Substitutions in a Nanobody Directed at a LysR Family Regulator

The starting design was a 116-residue nanobody, modelled against a partly helical, partly looped surface of a LysR family transcriptional regulator from Pseudomonadota.

Target sequence: MDINLNDIAMYVEVVRRKSFTRASKALGIPLSTLSRRITELERAIGTRLLNRTTRRLDLTSGGSFYYQRCRRLVEKLNVAHEGIAEVREKSR

Starting nanobody: QVQLQESGGGLVQAGGSLRLSCVASGRISSNSYSVWFRQAPGKERKFVAAIGPRVTEYAESVKGRFTISRDNAKNTVHLQMNSLKPEDTAVYYCHSDFSGSYRSYWGKGTQVTVSS

Modelled complex:
């Protein structure tokens, strides 16, 4: 199983913002690209995460499960990144 | 047509235990994902616990006290709740799909009330 970690981060952002459009803007990624990457993530893990037939974001039960497992890990990565940036600023 | 029914709620003293069940009227596959949420009055629905094909996940506030399990032969998901606290008081909802499909269903909820 080959999972793209950036796709996981994209999924977490879509769920946090409750909107493909808002996540697209926040990530700087075209809406069509974001949607395609999440579809590839669903294929790679073997389950659907989102229902895309309505104007509002609707998670499947698998989507809720996956979000809860992944959101803490993505946050830890973001915190690690911020720590590196903070060190650089202080050393100047 | 698949429907989900929660049961096992009630009034219990702090420190006590309850076992919630979520029974499907149709078939649930071993490849399904089932999630318990809870909602206190005037608050947003919050994640409690989830079970997938091979792994489980818990909210931090319930780890070590709650255990989710599934009996695929009986189309039932359970939530064993031990060491209950007043802050566990809420309506508990079951959310589950079937055979790993993206169509998911909600139960009507079961009330859990923990008195001090």
């Amino acid at each position: 199983m080959d999972i793209n970690l950036n796709d996981i981060a994209m999924y977490v952002e879509v769920v946090r913002r409750k909107s493909f459009t808002r996540a697209s803007k926040a990530l700087g990624i075209p809406l069509s690209t974001l949607s395609r990457r999440i579809t590839e993530l669903e294929r790679a893990i073997g389950t659907r995460l989102l229902n895309r037939t309505t104007r509002r974001l609707d998670l499947t039960s698998g989507g809720s499960f996956y979000y809860q497992r992944c959101r803490r890990l993505v946050e830890k990565l973001n915190v690690a990144h911020e720590g590196i940036a903070e060190v650089r600023e202080k050393s100047r | 047509q698949v429907q989900l029914q929660e049961s096992g709620g009630g009034l219990v003293q702090a420190g006590g235990s309850l076992r919630l069940s979520c029974v499907a009227s149709g078939r649930i596959s071993s490849n399904s994902y089932s999630v318990w949420f809870r909602q206190a009055p005037g608050k947003e629905r919050k994640f409690v616990a989830a079970i997938g094909p091979r792994v489980t996940e818990y909210a931090e506030s319930v780890k070590g006290r709650f255990t989710i399990s599934r009996d695929n032969a009986k189309n039932t998901v359970h939530l064993q709740m031990n060491s209950l606290k007043p802050e566990d008081t809420a309506v508990y909802y079951c959310h589950s799909d079937f055979s790993g499909s993206y169509r998911s269903y909600w139960g009507k909820g079961t009330q859990v009330t923990v008195s001090s």

Numbering runs sequentially along each chain and follows no antibody scheme. Every structure and binding outcome here was computed, and none was measured.

The nanobody's Tyr33 and Val35 in CDR1, with His95, Asp97 and Ser104 in CDR3, gathered around target Ser61. Its Tyr33, Ala50 and Val55 covered target Phe65, and its framework Phe47 rested on target Gln68. In CDR2, Glu57 formed salt bridges with target Arg69 and Arg72. Each step altered the template, meaning the best design up to that point.

1. The substitution p.Val55Ile, in CDR2, left computed binding about the same. Valine had lain against target Phe65 and Arg69, whereas isoleucine kept only Arg69. The extra carbon brought no evident benefit, and valine stayed.

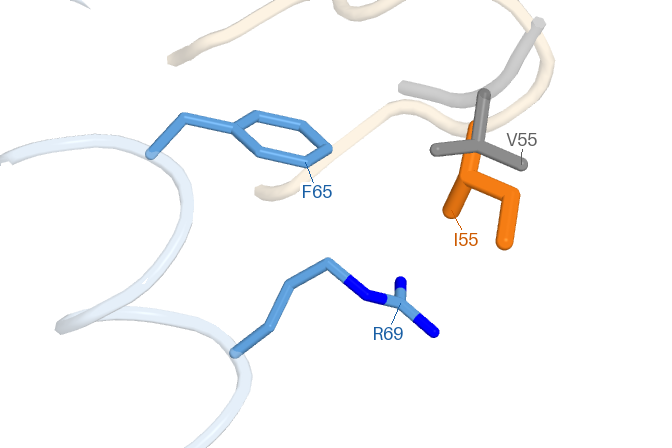
p.Val55Ile beside target Phe65 and Arg69, with the old side chain gray, the new one orange and target residues blue. In every panel, a dashed line is a polar contact in that particular model; the text goes by what most predictions agree on, which may be fewer bonds.

2. With p.Ser96Thr, in CDR3, computed binding went down. Serine had only grazed target Ser61, and the threonine variant could not be placed reliably. Branching near the backbone may have disturbed the loop, and the change was dropped.

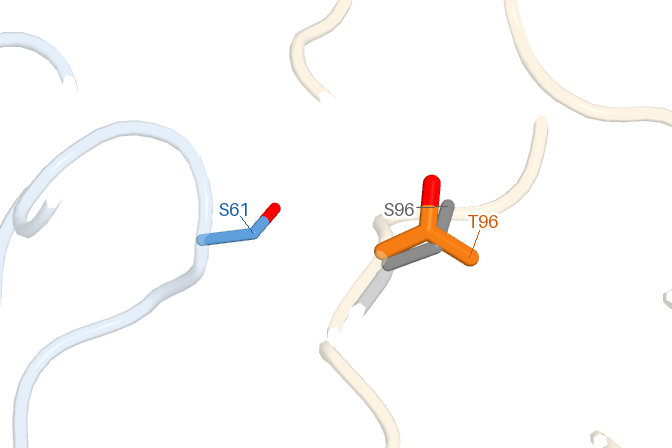
p.Ser96Thr with target Ser61.

3. At the same position, p.Ser96Gly was disfavored by the calculation. Again no dependable pose emerged. Serine's faint contact with target Ser61 explained little, though glycine may have loosened the loop. Ser96 remained.

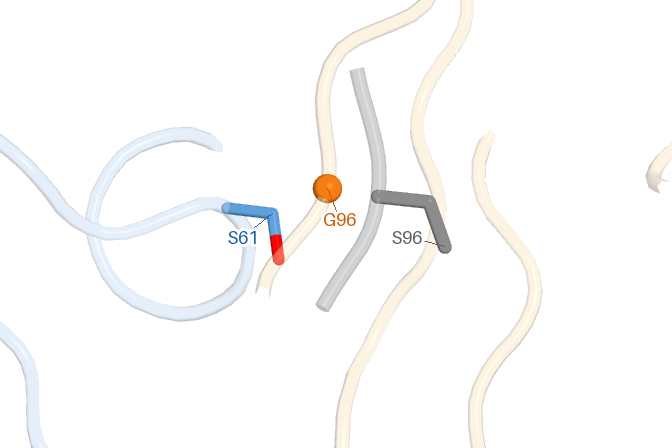
p.Ser96Gly with target Ser61.

4. The CDR3 substitution p.Tyr102Arg was expected to enhance affinity. Tyrosine had brushed target Arg48 and Thr60, and arginine brushed target Arg48 and Asn51. These contacts did not account for the gain, particularly as two positive charges were now neighbors. The variant became the template.

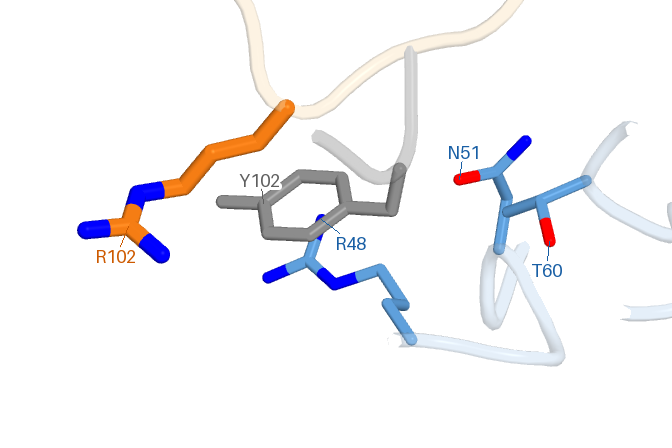
p.Tyr102Arg with target Arg48, Asn51 and Thr60.

5. The CDR2 pair p.Tyr58Glu + p.Ala59Leu was expected to be a weaker binder. The backbone of Tyr58 had hydrogen-bonded to target Arg72, which Ala59 also just reached. Neither replacement held a lasting contact, suggesting that the segment had shifted. Their effects could not be separated, and both were discarded.

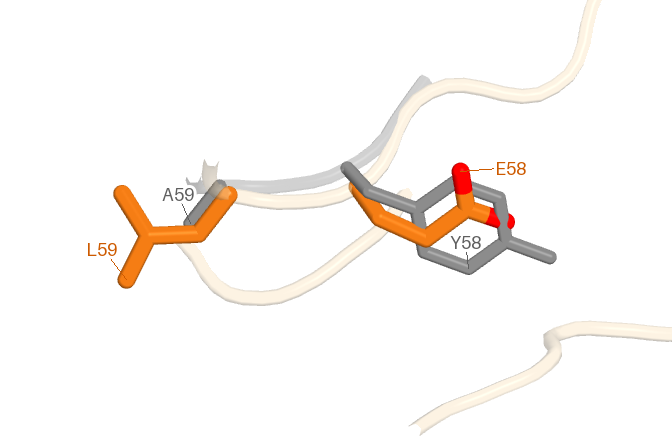
p.Tyr58Glu + p.Ala59Leu, with the old binder laid onto the new pose and no target residue near enough to draw.

6. Computed binding fell sharply with p.Val35Gln + p.Ala50Asp, in CDR1 and CDR2. Valine had sat against target Ser61 and alanine against target Phe65, but the variant had no reliable placement. Burying larger, polar groups in these close quarters was probably costly, although either substitution could have been responsible. Neither was kept.

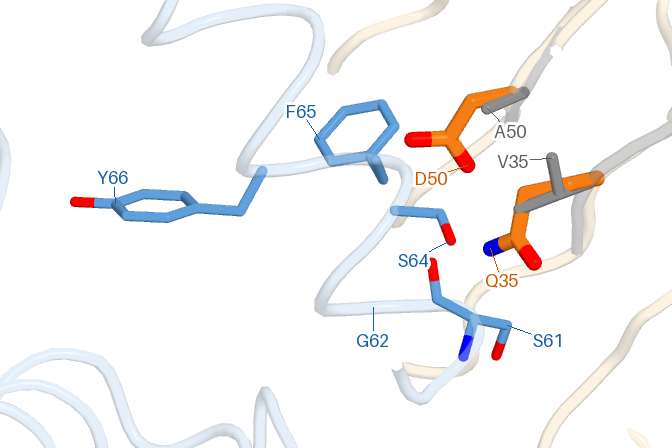
p.Val35Gln + p.Ala50Asp laid onto the earlier pose, with target Ser61, Gly62, Ser64, Phe65 and Tyr66.

7. The calculation strongly disfavored p.Val55Lys. Valine's contacts with target Phe65 and Arg69 gave way to an uncertain pose. Unlike isoleucine, lysine would bring a positive charge next to that arginine, a plausible source of repulsion. The template was unchanged.

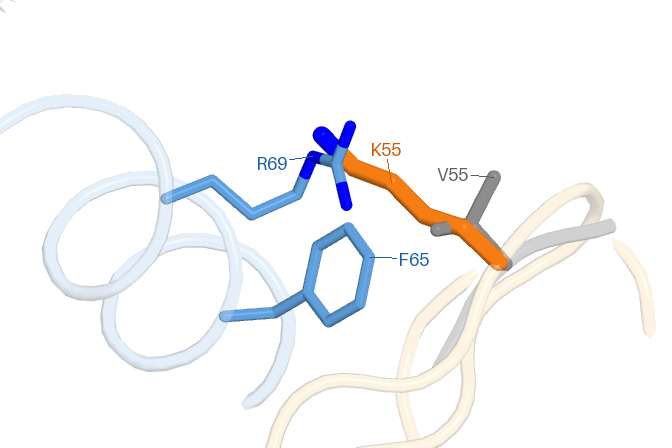
p.Val55Lys laid onto the earlier pose, with target Phe65 and Arg69.

8. In CDR1, p.Tyr33Ile was expected to reduce affinity greatly. Tyrosine had spread across target Thr47, Ser61, Gly62 and Phe65 and made a backbone hydrogen bond with Ser61. The variant found no convincing pose, perhaps because a branched aliphatic group could not cover the surface as a flat ring did. It was set aside.

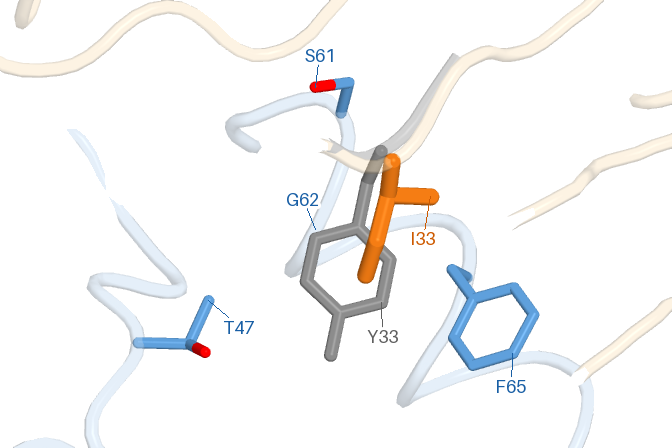
p.Tyr33Ile laid onto the earlier pose, with target Thr47, Ser61, Gly62 and Phe65.

9. Combining p.Tyr33Phe + p.Val55Met gave a design expected to be a stronger binder. Phenylalanine lost target Thr47 but kept the other contacts of tyrosine, including the backbone hydrogen bond. Methionine, like valine, lay against target Phe65 and Arg69. A ring and a flexible, uncharged chain apparently suited this largely nonpolar patch, but neither could be credited alone. Both entered the template.

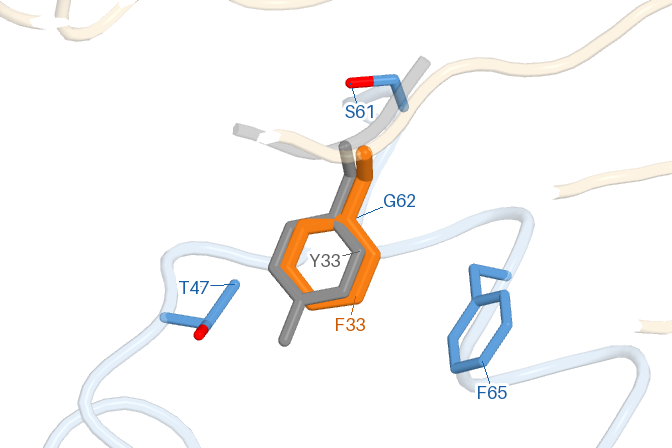
p.Tyr33Phe with target Thr47, Ser61, Gly62 and Phe65.

10. Computed binding went up with p.Ser101Gly, in CDR3. Serine had made no persistent contact, while glycine lightly touched target Arg48, Asn51 and Thr60. Elsewhere in the nanobody, His95 exchanged packing for hydrogen bonds with target Ser61, and Asp97 settled against target Thr60. Phe33 and Asp97 each lost a backbone hydrogen bond with Ser61. Glycine's conformational freedom may have let the loop reseat itself, and it was carried forward.

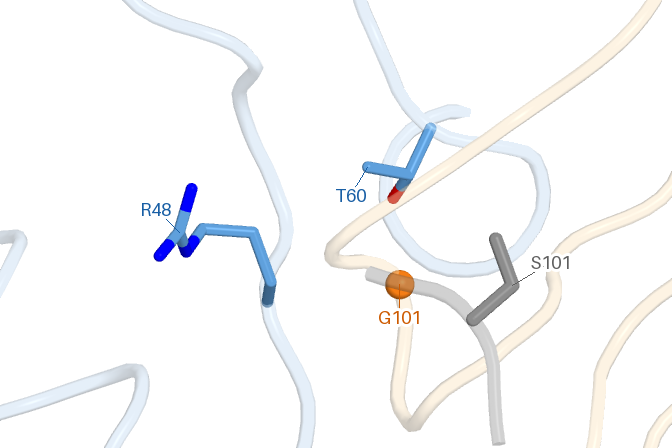
p.Ser101Gly, with the old binder laid onto the new pose, near target Arg48 and Thr60.

11. The pair p.Ser34Thr + p.Ser104Gly, in CDR1 and CDR3, was heavily disfavored by the calculation. In the template, Ser34 only skimmed target Ser61, and Ser104 skimmed target Asn51, Thr60 and Ser61. The variant could not be positioned with confidence. Such light contacts explained little and implicated neither substitution in particular. Both serines stayed.

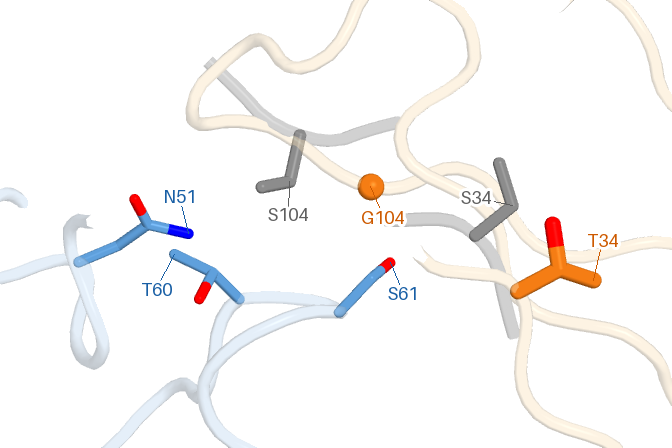
p.Ser34Thr + p.Ser104Gly with target Asn51, Thr60 and Ser61.

12. The substitution p.Ser104Thr made little difference to computed binding. Threonine replaced serine's glancing contacts with firmer packing against target Thr60, and the nanobody's His95 regained packing against target Ser61. The added methyl group seemed to fit without profit, so the template stood.

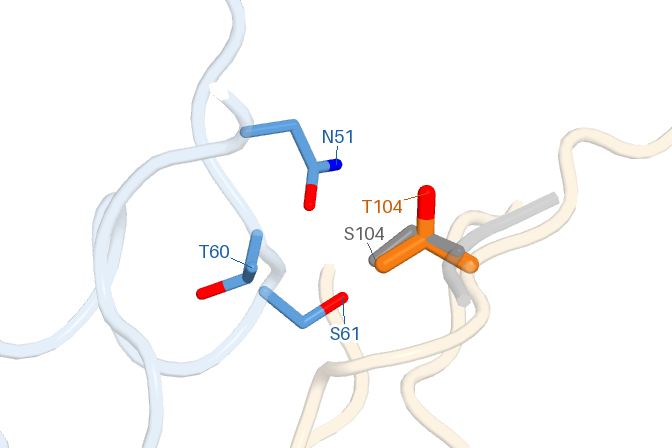
p.Ser104Thr with target Asn51, Thr60 and Ser61.

13. With p.Glu57Gln, in CDR2, the design was expected to be a much weaker binder. Glutamate had rested against target Phe65, Gln68 and Arg69 and formed salt bridges with Arg69 and Arg72. Glutamine retained only packing against Arg69, while the nanobody's His95 gained packing against target Ser61. Because the two side chains are nearly the same size, the lost charge was the likely cause. Glutamate was retained.

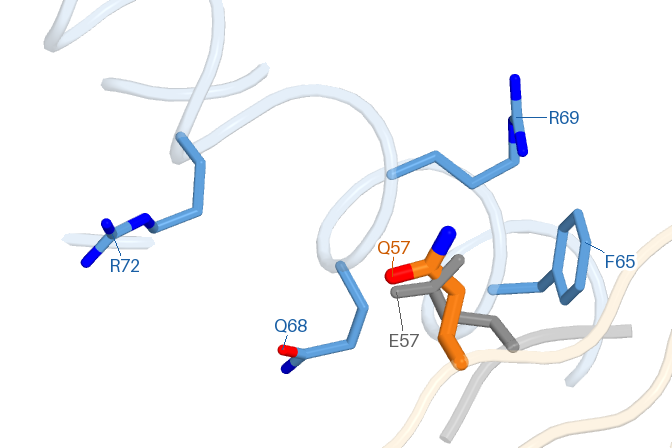
p.Glu57Gln with target Phe65, Gln68, Arg69 and Arg72.

14. The CDR3 substitution p.Asp97Glu drove computed binding far down. Aspartate had nestled against target Thr60 and Ser61, hydrogen-bonding to Ser61 and to the backbone of Ser61 and Gly62. Glutamate made only a backbone hydrogen bond with Ser61. The nanobody's Ser104 gained contacts with target Thr60 and Ser61, but its His95 lost a hydrogen bond to Ser61 and its Gly100 lost one to target Arg48. The charge was unchanged, so the extra methylene probably pushed the carboxylate out of position. Aspartate stayed.

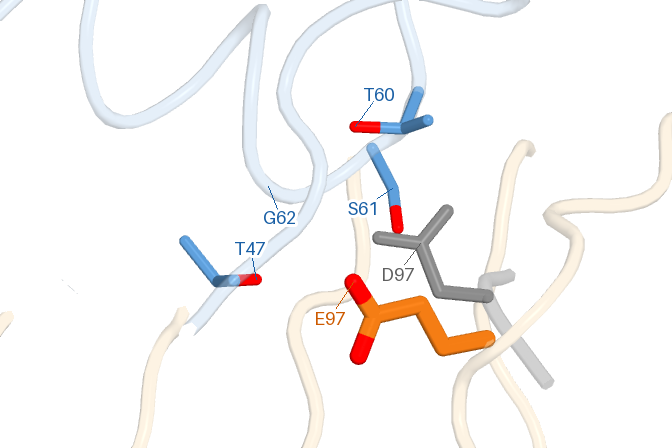
p.Asp97Glu with target Thr47, Thr60, Ser61 and Gly62.

15. The calculation neither favored nor disfavored p.Ser96Phe. In this template serine made a backbone hydrogen bond with target Ser61, which phenylalanine merely grazed. Tolerance of so large a ring argued against a simple size limit, although threonine and glycine had been tried on an earlier template. The contacts left the pattern unexplained, and serine remained.

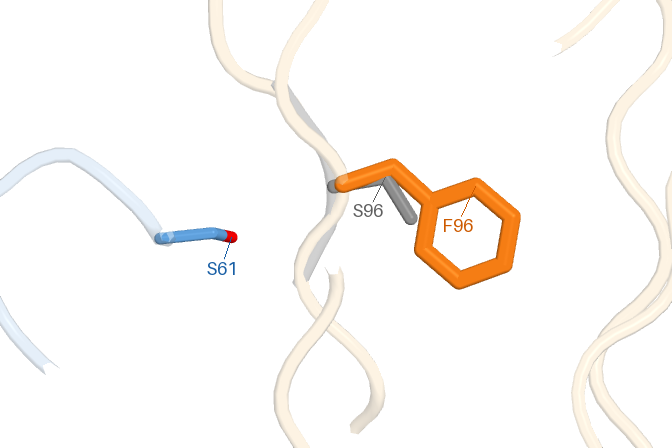
p.Ser96Phe with target Ser61.

16. A large drop in computed binding followed p.Gly100Phe, in CDR3. Glycine's backbone had hydrogen-bonded to target Thr47 and to the backbone of target Arg48. Phenylalanine instead leaned on target Gly46 and Thr47. The nanobody's Phe33, Asp97 and Ser104 gained hydrogen bonds with target Ser61, but His95 lost its own, and Asp97 left target Thr60. The ring probably prevented the close approach of the two backbones, and it was not adopted.

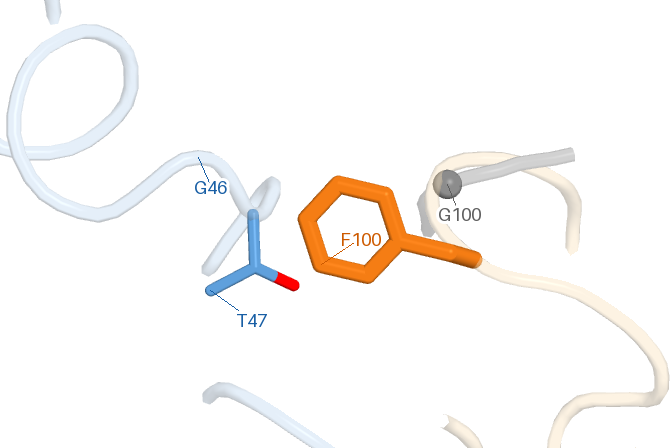
p.Gly100Phe with target Gly46 and Thr47.

17. The CDR1 substitution p.Val35Tyr was expected to reduce affinity severely. Valine had fitted against target Ser61, whereas the tyrosine variant had no trustworthy pose. Crowding was a likely reason, consistent with the earlier pair that placed glutamine here. Valine was kept.

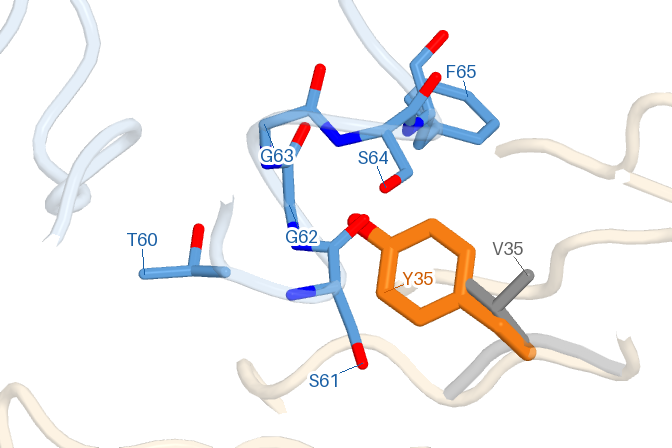
p.Val35Tyr laid onto the earlier pose, with target residues Thr60 through Phe65.

The best design was the template from step 10, carrying p.Tyr33Phe + p.Val55Met + p.Ser101Gly + p.Tyr102Arg. It was expected to be a much stronger binder than the starting nanobody, though its interface was predicted with only moderate confidence.

Final nanobody: QVQLQESGGGLVQAGGSLRLSCVASGRISSNSFSVWFRQAPGKERKFVAAIGPRMTEYAESVKGRFTISRDNAKNTVHLQMNSLKPEDTAVYYCHSDFSGGRRSYWGKGTQVTVSS

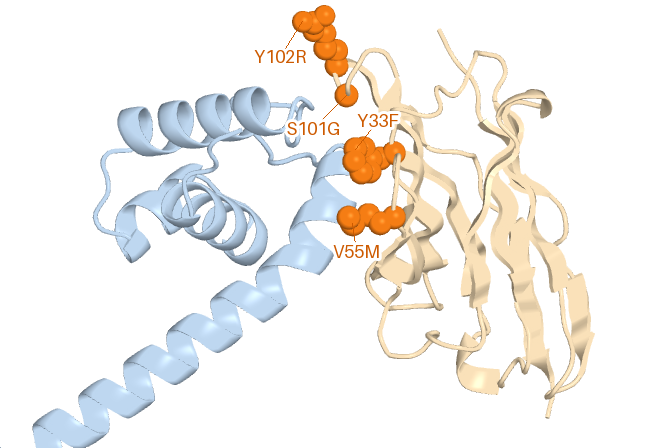
The final complex, with the target pale blue, the nanobody pale orange and side chains that differ from the start as orange spheres.

Against this target, the predictions favored a close polar fit around its Thr60, Ser61 and Gly62, supplied by the nanobody's short Asp97 with help from His95. Beside target Phe65 and Ser61, they favored an aromatic ring at binder position 33, an uncharged hydrophobic chain at 55 and compact residues at 35 and, less certainly, 50. Target Arg69 and Arg72 called for a negative charge at binder position 57. Glycine was preferred at binder positions 100 and 101, near the target loop bearing Thr47 and Arg48, and so was arginine at 102, for unclear reasons. The nanobody's framework also contributed Phe47 against target Gln68 and a salt bridge from Glu44 to target Lys18, though neither was varied. The calculations argued against bulk at binder positions 35 and 100, a positive charge at 55, loss of the ring at 33 or the charge at 57, a longer acid at 97, and threonine or glycine at 96.